The target was the beta-lactamase-inhibitor-like, PepSY-like domain-containing protein from Allomuricauda.

Target sequence: MSIMKNLIIVLLLIGSSAQAYAQDVFFKAKLDAEEVPAAIVEAVEKDFPGFSVTEYAAIPLEVVDEEVFVDTTKKPGSEYDTYQLVLTQGNDRYLDATYKVDGELLSTVEHLKNVTPPARVRNSVAEMYPGWTIEKDAFKMVHYEGKKAKERYKLVLGKDDKKMKVFTDENGKILKVS

Starting binder: QNLDGPVDEKEFFDLQDDIYDYYPELPDDIRARLRFLLQVSKLPGAGAEFEDLRRDFEEWRRRNQ

Co-folded model of the target and the binder:
Amino acid sequence: MSIMKNLIIVLLLIGSSAQAYAQDVFFKAKLDAEEVPAAIVEAVEKDFPGFSVTEYAAIPLEVVDEEVFVDTTKKPGSEYDTYQLVLTQGNDRYLDATYKVDGELLSTVEHLKNVTPPARVRNSVAEMYPGWTIEKDAFKMVHYEGKKAKERYKLVLGKDDKKMKVFTDENGKILKVS
Amino acid sequence: QNLDGPVDEKEFFDLQDDIYDYYPELPDDIRARLRFLLQVSKLPGAGAEFEDLRRDFEEWRRRNQ
């Protein structure tokens, strides 16, 4: 069993019954704008022109031999290896960006509301669920880890007074229905 | 969802879809736990934290209807 499994097990054994205590540790890494390293501020302005940063946090993660660990011993005001920023553009786009302290962008997760799904997605869903009406407003998630983006869509379908949610990948493959 | 394993990808996507409908209104602790899971969902043991977050979000949502 790897060191990462042992650290995660210890963290998760604090669990829901002690969760407020464990969450207090993580929430004490929440930052004001002035506490964000300058390299990250500069990188964000270059990487995401037109977005506003609405939240800042440090996550006490440690990377050892390419494995990720949570360091529960970090205190407020400590220097952290990774930082997470929440960026918004309008009311419909939320972007979580994870940076290294030196300004290197590690990953993003973007959530977009009120998007028009691509034809390939809409057509795939329409073919699978004949007789259902696809609502115009879809939800899109885009996950980027420095290589190829992974996209997901949620469409809402209606028939008479019933509604269902259909989740697809970027090609319209049905992943889940609820 | 296996509590000792990583977060199930489909279940995490479903939670993200539901939770982001409420994002600006979410309690600070729920938002912070979501941010944590975005970083660690693929790690073993994250499944337990996911289930706790999902339960707490669903309880919060019910109280705010």

All structures and outcomes reported here were computed by a structure prediction model, and none has been tested by experiment.

## Step 1: Y23I/R33L

Two mutations were made together in the starting design, which was the first incumbent. In the binder's first helix, Y23 lay against V86 and Y94 of the target, and Y23I replaced its ring with a smaller aliphatic side chain. In the second helix, R33 rested on the target's Q23, and R33L removed its positive charge.

Y23I/R33L was evaluated for its effect on predicted binding to the target, and the call was strongly unfavorable. The incumbent was kept. The model settled on no reliable placement for the double mutant, so its contacts could not be read, and the loss could not be assigned to either mutation.

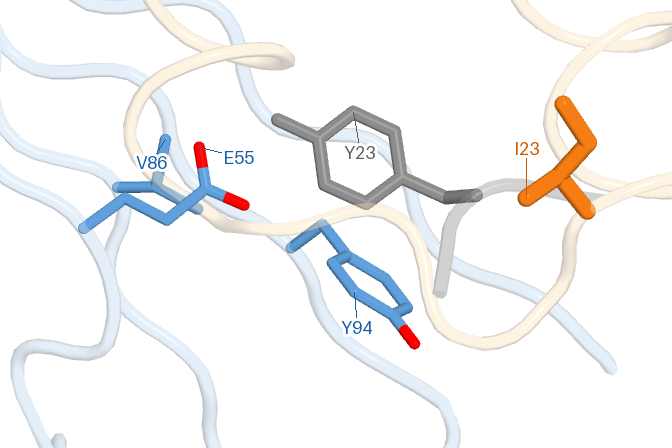
Close-up of Y23I laid onto the earlier design's pose, with the old side chain in gray, the new one in orange and target residues E55, V86 and Y94 in blue. Here and below, any dashes link polar atoms that lie close in one sampled model; a bond that most other predictions lack is treated as absent in the text.

## Step 2: D14W/R33Y

The next pair again included position 33, this time with a tyrosine in place of the arginine that touched the target's Q23. The other mutation, D14W, put a large aromatic side chain in helix 1 where D14 had paired its negative charge with the target's K176 and also lain against F167.

The D14W/R33Y variant probably bound much less strongly than the incumbent, by the model's estimate, and it was set aside. Once more the predicted pose was too uncertain to interpret. Loss of the acid's pairing with K176 may have contributed, but the two mutations were not separated.

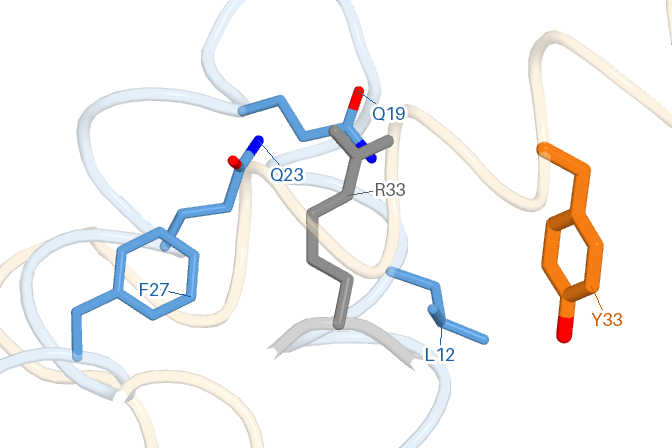
Close-up of R33Y laid onto the earlier design's pose, with target residues L12, Q19, Q23 and F27.

## Step 3: D17W

D17, one helical turn before D21 in helix 1, formed a salt bridge with the target's K154 and also packed against K154 and F139. D17W exchanged this small acid for a broad aromatic side chain.

D17W left the binder a far stronger one, as predicted, and it became the incumbent. In a shifted pose, W17 reached across F139, K140, M141, R152, Y153, K154 and F167. Nearby, F13 gained contact with H143, and Q16 gained packing on M141 and a hydrogen bond to H143. There were costs: E9 lost its salt bridge with R152, and K10 lost its contacts with L175. The larger aromatic surface probably more than offset the lost charge pairing in this pose.

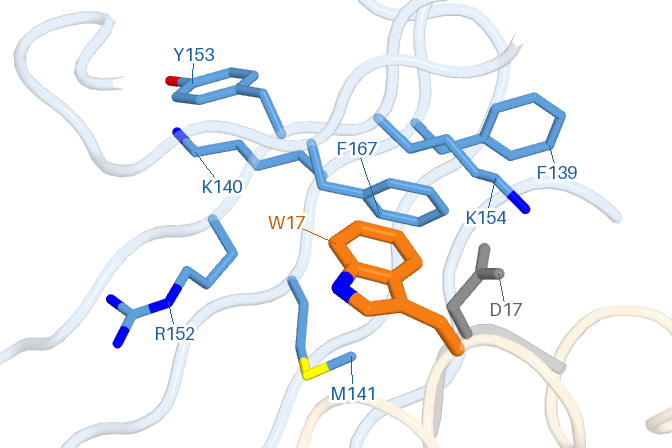
Close-up of D17W, with target residues F139, K140, M141, R152, Y153, K154 and F167.

## Step 4: P24A

P24 sat at the end of helix 1 and made no lasting contact with the target. P24A replaced it with a smaller residue.

Carrying P24A, the binder was expected to attach to the target with about equal firmness, so the incumbent stayed in place. A24 only grazed the target's Y94, while Q39 in helix 2 picked up contact with I59. Such small changes are in keeping with a position that contributed little directly.

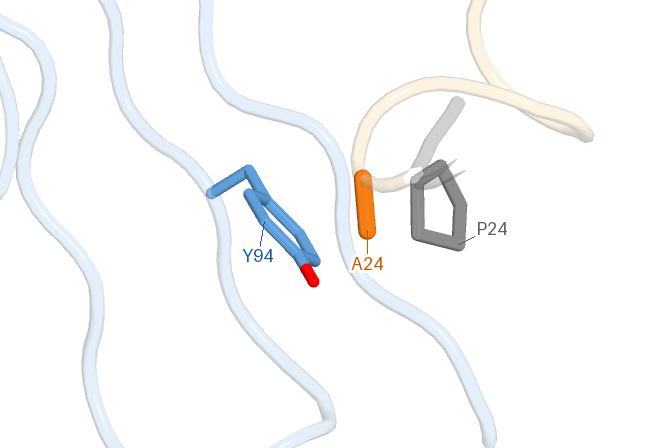
Close-up of P24A, with target residue Y94.

## Step 5: E9Y

Near the start of helix 1, E9 held a salt bridge with the target's K150. E9Y substituted a bulky aromatic side chain without a negative charge.

Predicted affinity annotation (E9Y): a large decline from the incumbent, which was retained. Y9 found no lasting contact with the target. The likeliest reason is the loss of the negative charge that had faced K150, for which the added ring gave no visible compensation.

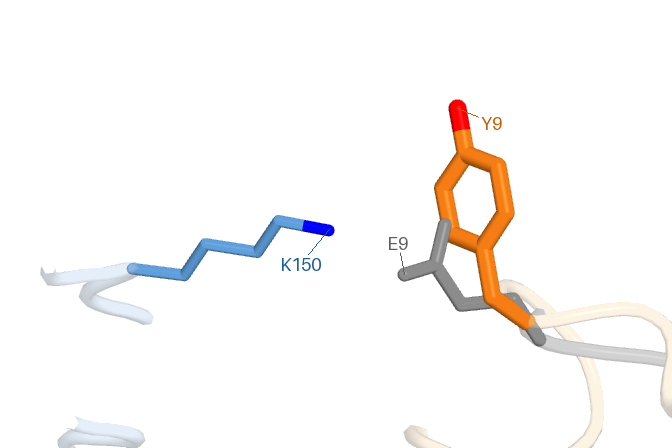
Close-up of E9Y, with target residue K150.

## Step 6: K10F

K10, next to E9 in helix 1, made only light contact with the target's L175. K10F replaced its flexible, positively charged side chain with an aromatic, nonpolar one.

K10F was evaluated for its effect on predicted binding to the target, and the call was favorable. It was carried forward. F10 packed against F167, L175 and K176, and the pose shifted. E9 regained its salt bridge with R152, E11 formed one with K176, and F13 moved from M141 and H143 toward H111. A nonpolar ring probably suited F167 and L175 better than a charged lysine did.

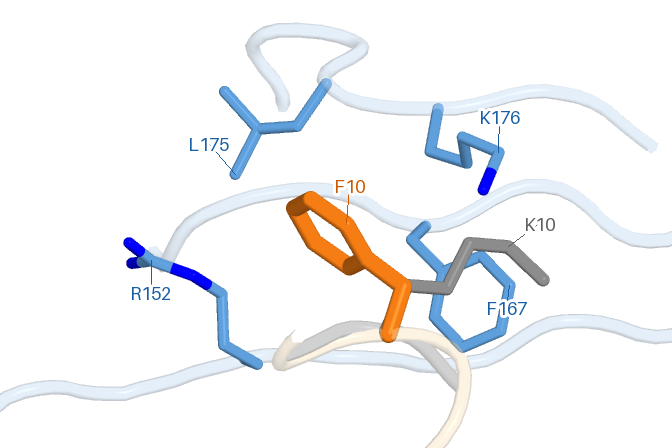
Close-up of K10F, with the old binder laid onto the new pose and target residues R152, F167, L175 and K176.

## Step 7: F10V/K42W

Here F10, which covered F167, L175 and K176 of the target, was shortened to valine. At the same time K42, in the loop after helix 2 and only lightly touching Y144, was changed to tryptophan.

The F10V/K42W variant probably bound much less strongly, according to the model, and the incumbent was kept. V10 still met F167 and K176 but no longer reached L175, and W42 made only slight contact with E66. F13 also lost H111 and A138. The smaller side chain at position 10 may have left too little nonpolar coverage, though the part played by K42W remains unknown.

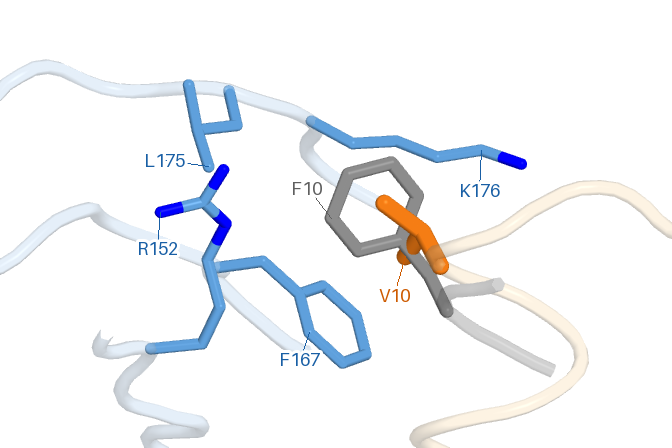
Close-up of F10V, with target residues R152, F167, L175 and K176.

## Step 8: L43Q

L43, also in the loop after helix 2, packed against the target's L11 and V68. L43Q gave up this greasy side chain for a polar one of similar size.

L43Q left the binder a stronger one in the model's prediction, and it joined the incumbent. The side chain of Q43 formed a hydrogen bond to the backbone of V68. Elsewhere, R31 no longer sat close to the like-charged K30, and E49 lost its contact with Q19. One plausible reason for the gain is that glutamine could satisfy a polar backbone group that leucine could not.

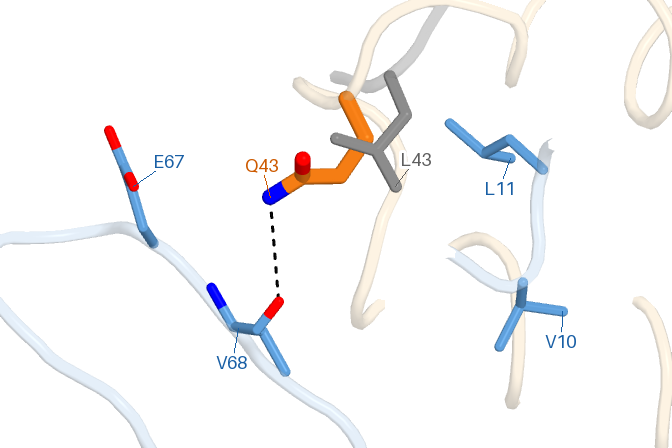
Close-up of L43Q, with target residues V10, L11, E67 and V68.

## Step 9: Y20V

In the middle of helix 1, the side chain of Y20 packed against the target's Y94 and H111, while its backbone hydrogen-bonded to Y94. Y20V removed the aromatic ring.

Carrying Y20V, the binder was predicted to attach to the target less firmly, and the mutation was not kept. V20 still touched Y94 but lost H111 and the backbone hydrogen bond. W17 also lost contact with D137 and V156, and Q39 with Q84. The smaller side chain probably covered too little of the surface that the tyrosine had filled.

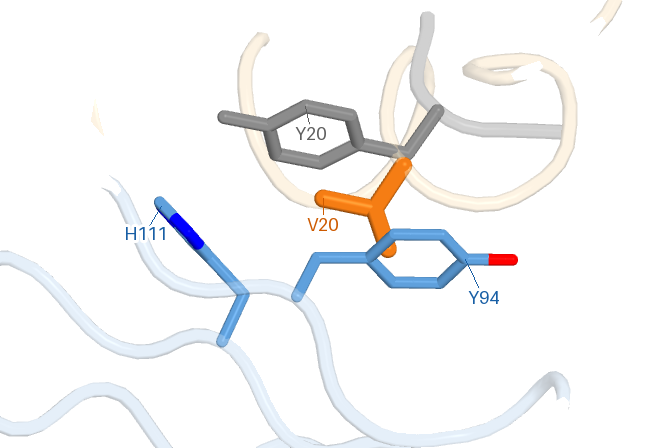
Close-up of Y20V, with target residues Y94 and H111.

## Step 10: E9S

Position 9 was tried again. E9 now bridged both K150 and R152 of the target, and E9S replaced it with a short, uncharged side chain.

Predicted affinity annotation (E9S): a large decline from the incumbent, which stood. S9 made no lasting contact, and Q39 lost a hydrogen bond to D96. As with tyrosine, the missing negative charge is the simplest explanation.

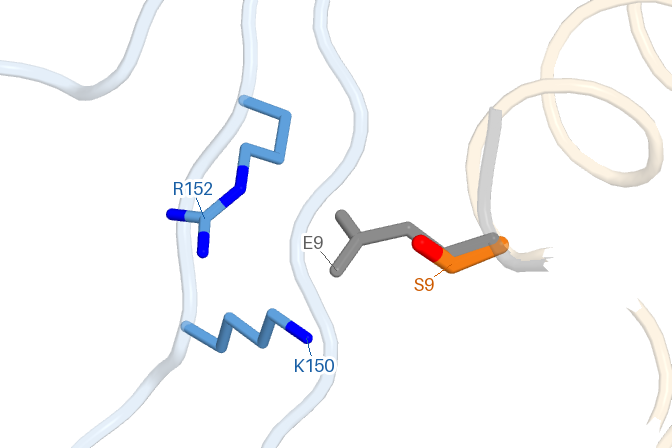
Close-up of E9S, with target residues K150 and R152.

## Step 11: D14I

In the incumbent's pose, D14 formed salt bridges with the target's K154 and K165 and lay against K165. D14I put a nonpolar side chain there, on its own this time.

D14I was evaluated for its effect on predicted binding to the target, and the call was strongly unfavorable. The incumbent was unchanged. I14 packed on F167 and K176 in a shifted pose, and W17 gained H111 and F139, but F13 lost H111, A138 and F139. New nonpolar contact probably did not repay the loss of an acid among lysines.

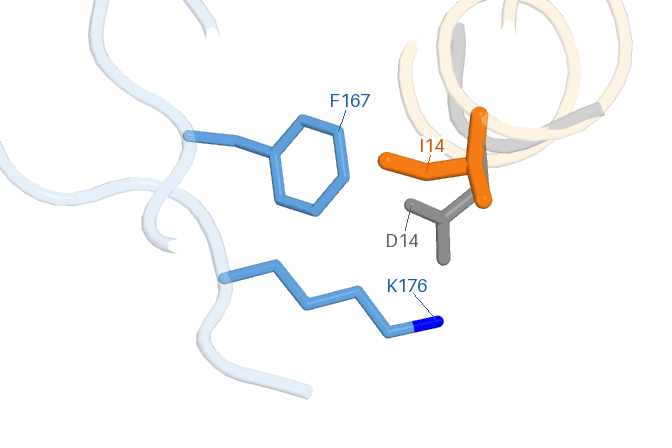
Close-up of D14I, with the old binder laid onto the new pose and target residues F167 and K176.

## Step 12: D14Y/W17Y

Two positions in helix 1 were changed to tyrosine. D14 supplied the salt bridges with K154 and K165. W17 packed against the target's K113, K136, D137, A138, K154 and V156, and its backbone hydrogen-bonded to K113.

The D14Y/W17Y variant probably bound much less strongly, again as a prediction, and it was dropped. In a shifted pose, Y14 met F167, and Y17 kept only F139 and K154. F13 gave up H111, A138 and K140, though Q16 gained a hydrogen bond to H111 and Y20 one to D96. Loss of the acid at position 14 is a likely contributor, given the result for D14I alone, but the effect of W17Y was not isolated.

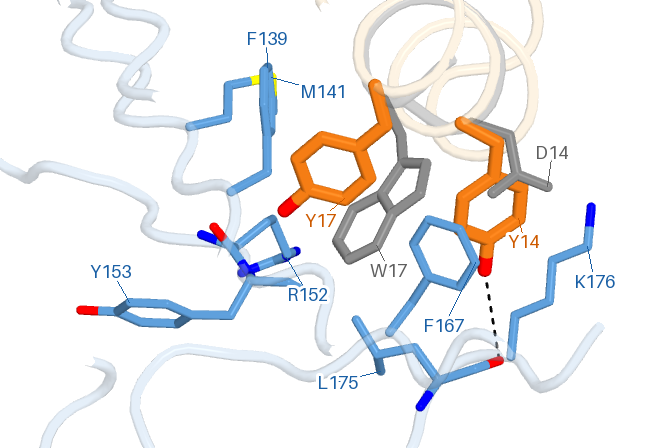
Close-up of D14Y/W17Y, with the old binder laid onto the new pose and target residues F139, M141, R152, Y153, F167, L175 and K176.

## Step 13: E9Q

E9 was next changed to glutamine, which is close to glutamate in size but neutral. The residue it replaced still bridged K150 and R152.

E9Q left the binder a far weaker one by prediction, and the incumbent remained. Q9 had no lasting contact with the target. D8 formed a salt bridge with K176, yet F13 lost H111, A138 and F139. Because the two side chains are so similar in size, charge rather than bulk probably mattered here.

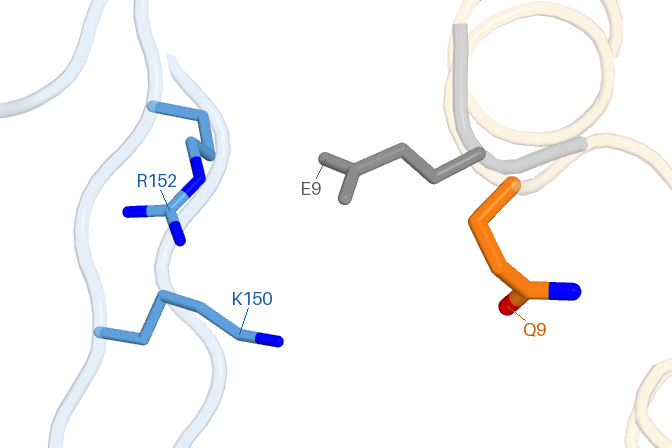
Close-up of E9Q, with target residues K150 and R152.

## Step 14: F10S

F10 still packed on F167, L175 and K176. F10S replaced the ring with a small polar side chain.

Carrying F10S, the binder was predicted to attach to the target much less firmly, and the incumbent was kept. S10 touched nothing on the target for long. In the shifted pose, E9 lost R152 and F13 lost H111 and A138, while D14 gained a salt bridge with K176. Serine was probably too small and too polar to replace the phenylalanine's nonpolar contact.

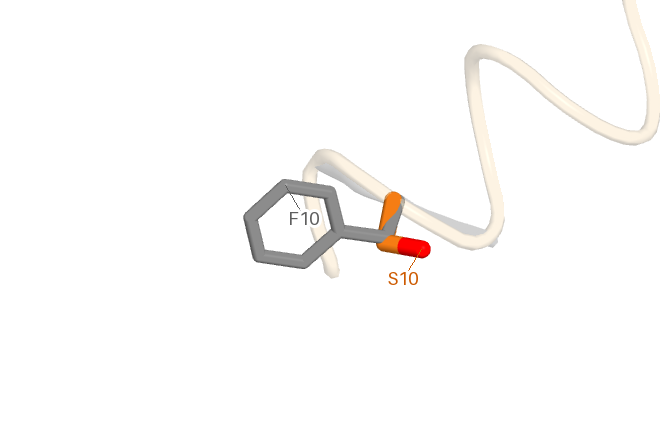
Close-up of F10S, with the old binder laid onto the new pose and no target residue close enough to be drawn.

## Step 15: W17D/E49Y

One mutation, W17D, restored the starting residue at position 17, giving up the tryptophan's packing around K113, K136, D137, A138, K154 and V156. The other, E49Y, fell in helix 3, where E49 only lightly touched the target's I14 and Q19.

Predicted affinity annotation (W17D/E49Y): an improvement over the incumbent, so both mutations were carried forward. D17 formed salt bridges with K113 and K154 and a hydrogen bond to H111, and its backbone kept the hydrogen bond to K113. Y49 packed on Q19 and Q23. Y23 also gained a hydrogen bond to T54. An acid near two lysines and a larger side chain over the glutamines are both plausible sources of the gain, but the pair was never split.

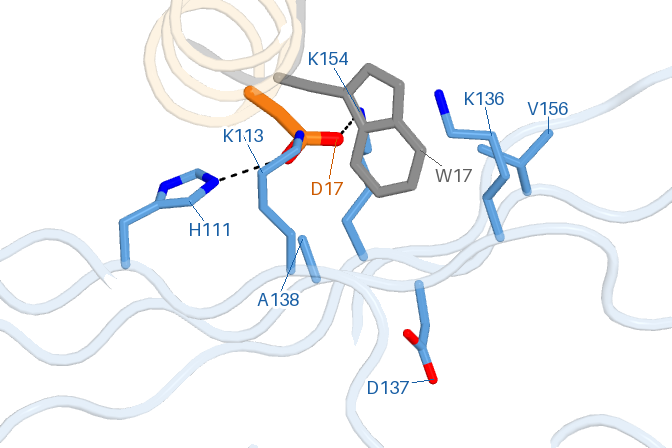
Close-up of W17D, with target residues H111, K113, K136, D137, A138, K154 and V156.

## Step 16: F13L

F13 was among the most deeply engaged residues of helix 1, in contact with the target's H111, A138, F139, K140, R152, Y153, K154 and F167. F13L kept a nonpolar side chain but removed the ring.

F13L was evaluated for its effect on predicted binding to the target, and the call was unfavorable. The incumbent was retained. L13 touched only M141, R152 and F167. With the pose shifted, E11 lost its salt bridge with K176 and D17 its hydrogen bond to H111. Leucine probably lacked the aromatic surface needed to cover this region.

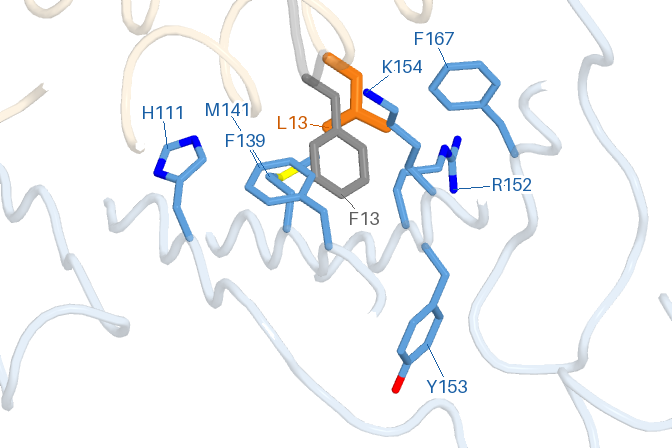
Close-up of F13L, with target residues H111, F139, M141, R152, Y153, K154 and F167.

## Step 17: F36W

F36, in helix 2, made slight contact with the target's V70. F36W enlarged the aromatic side chain.

The F36W variant probably bound about as strongly, in the model's view, and the incumbent was not replaced. W36 packed on A22, F26 and V70, and the contacts do not explain why this added packing brought no gain.

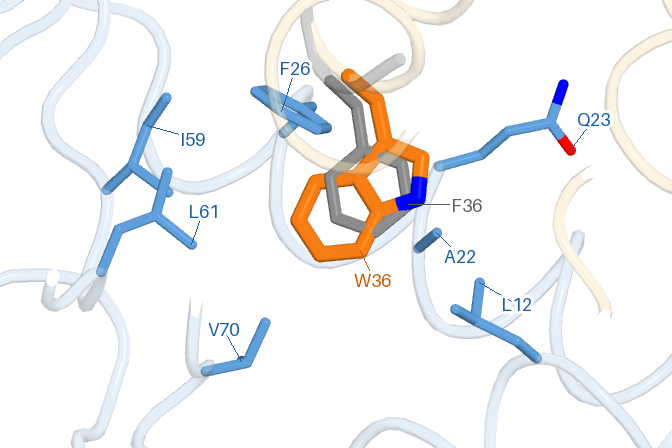
Close-up of F36W, with target residues L12, A22, Q23, F26, I59, L61 and V70.

## Best design

The best design was the one reached with W17D/E49Y. It differed from the starting binder by K10F, L43Q and E49Y, with position 17 back to aspartate, and was predicted to bind far more strongly than the start.

Best binder: QNLDGPVDEFEFFDLQDDIYDYYPELPDDIRARLRFLLQVSKQPGAGAYFEDLRRDFEEWRRRNQ

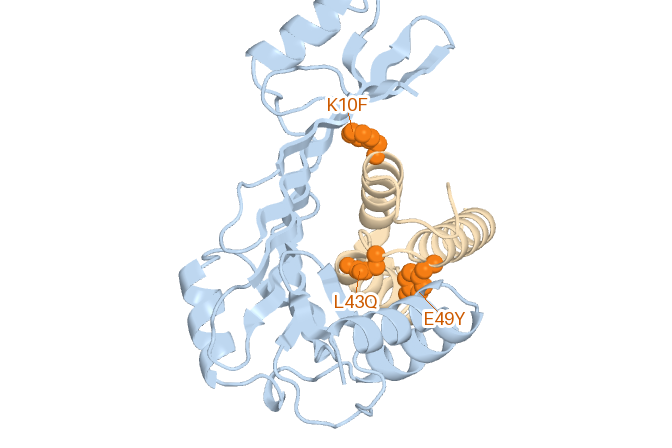
The whole final complex, with the target in pale blue, the binder in pale orange and the side chains that differ from the start as orange spheres.

## What this target wants from a binder

The predictions favored a first helix that combined acids with aromatic side chains. Position 9 called for glutamate facing K150 and R152: tyrosine, serine and glutamine all brought large predicted losses. Position 14 favored aspartate near K154 and K165. Isoleucine alone failed there, and tryptophan and tyrosine failed in pairs.

Between these acids, position 10 favored phenylalanine against F167 and L175. Serine was much worse, as was valine when combined with K42W. Phenylalanine at position 13 and tyrosine at position 20 were each better than a smaller aliphatic residue.

Position 17 depended on context. Tryptophan helped early, but aspartate returned in a better design alongside E49Y, so neither residue is a general rule. Glutamine was favored over leucine at position 43, although in the best design's pose it packed on V68 without the earlier hydrogen bond. Tyrosine at position 49 was promising against Q19 and Q23, but its own effect was not isolated.

Positions 24 and 36 tolerated the single changes tried. Y23 and R33 are best kept for now, since changes there appeared only in failed pairs. In helix 2, the salt bridges from D28 to K30 and from R31 and R35 to E55 were part of the best predicted interface, but were never tested by mutation.

Overall, the predictions advise against neutralizing the acids at positions 9 and 14, and against trimming the aromatic residues at positions 10, 13 and 20. They also caution against counting new contacts alone, since several variants gained some and were still predicted to bind less well.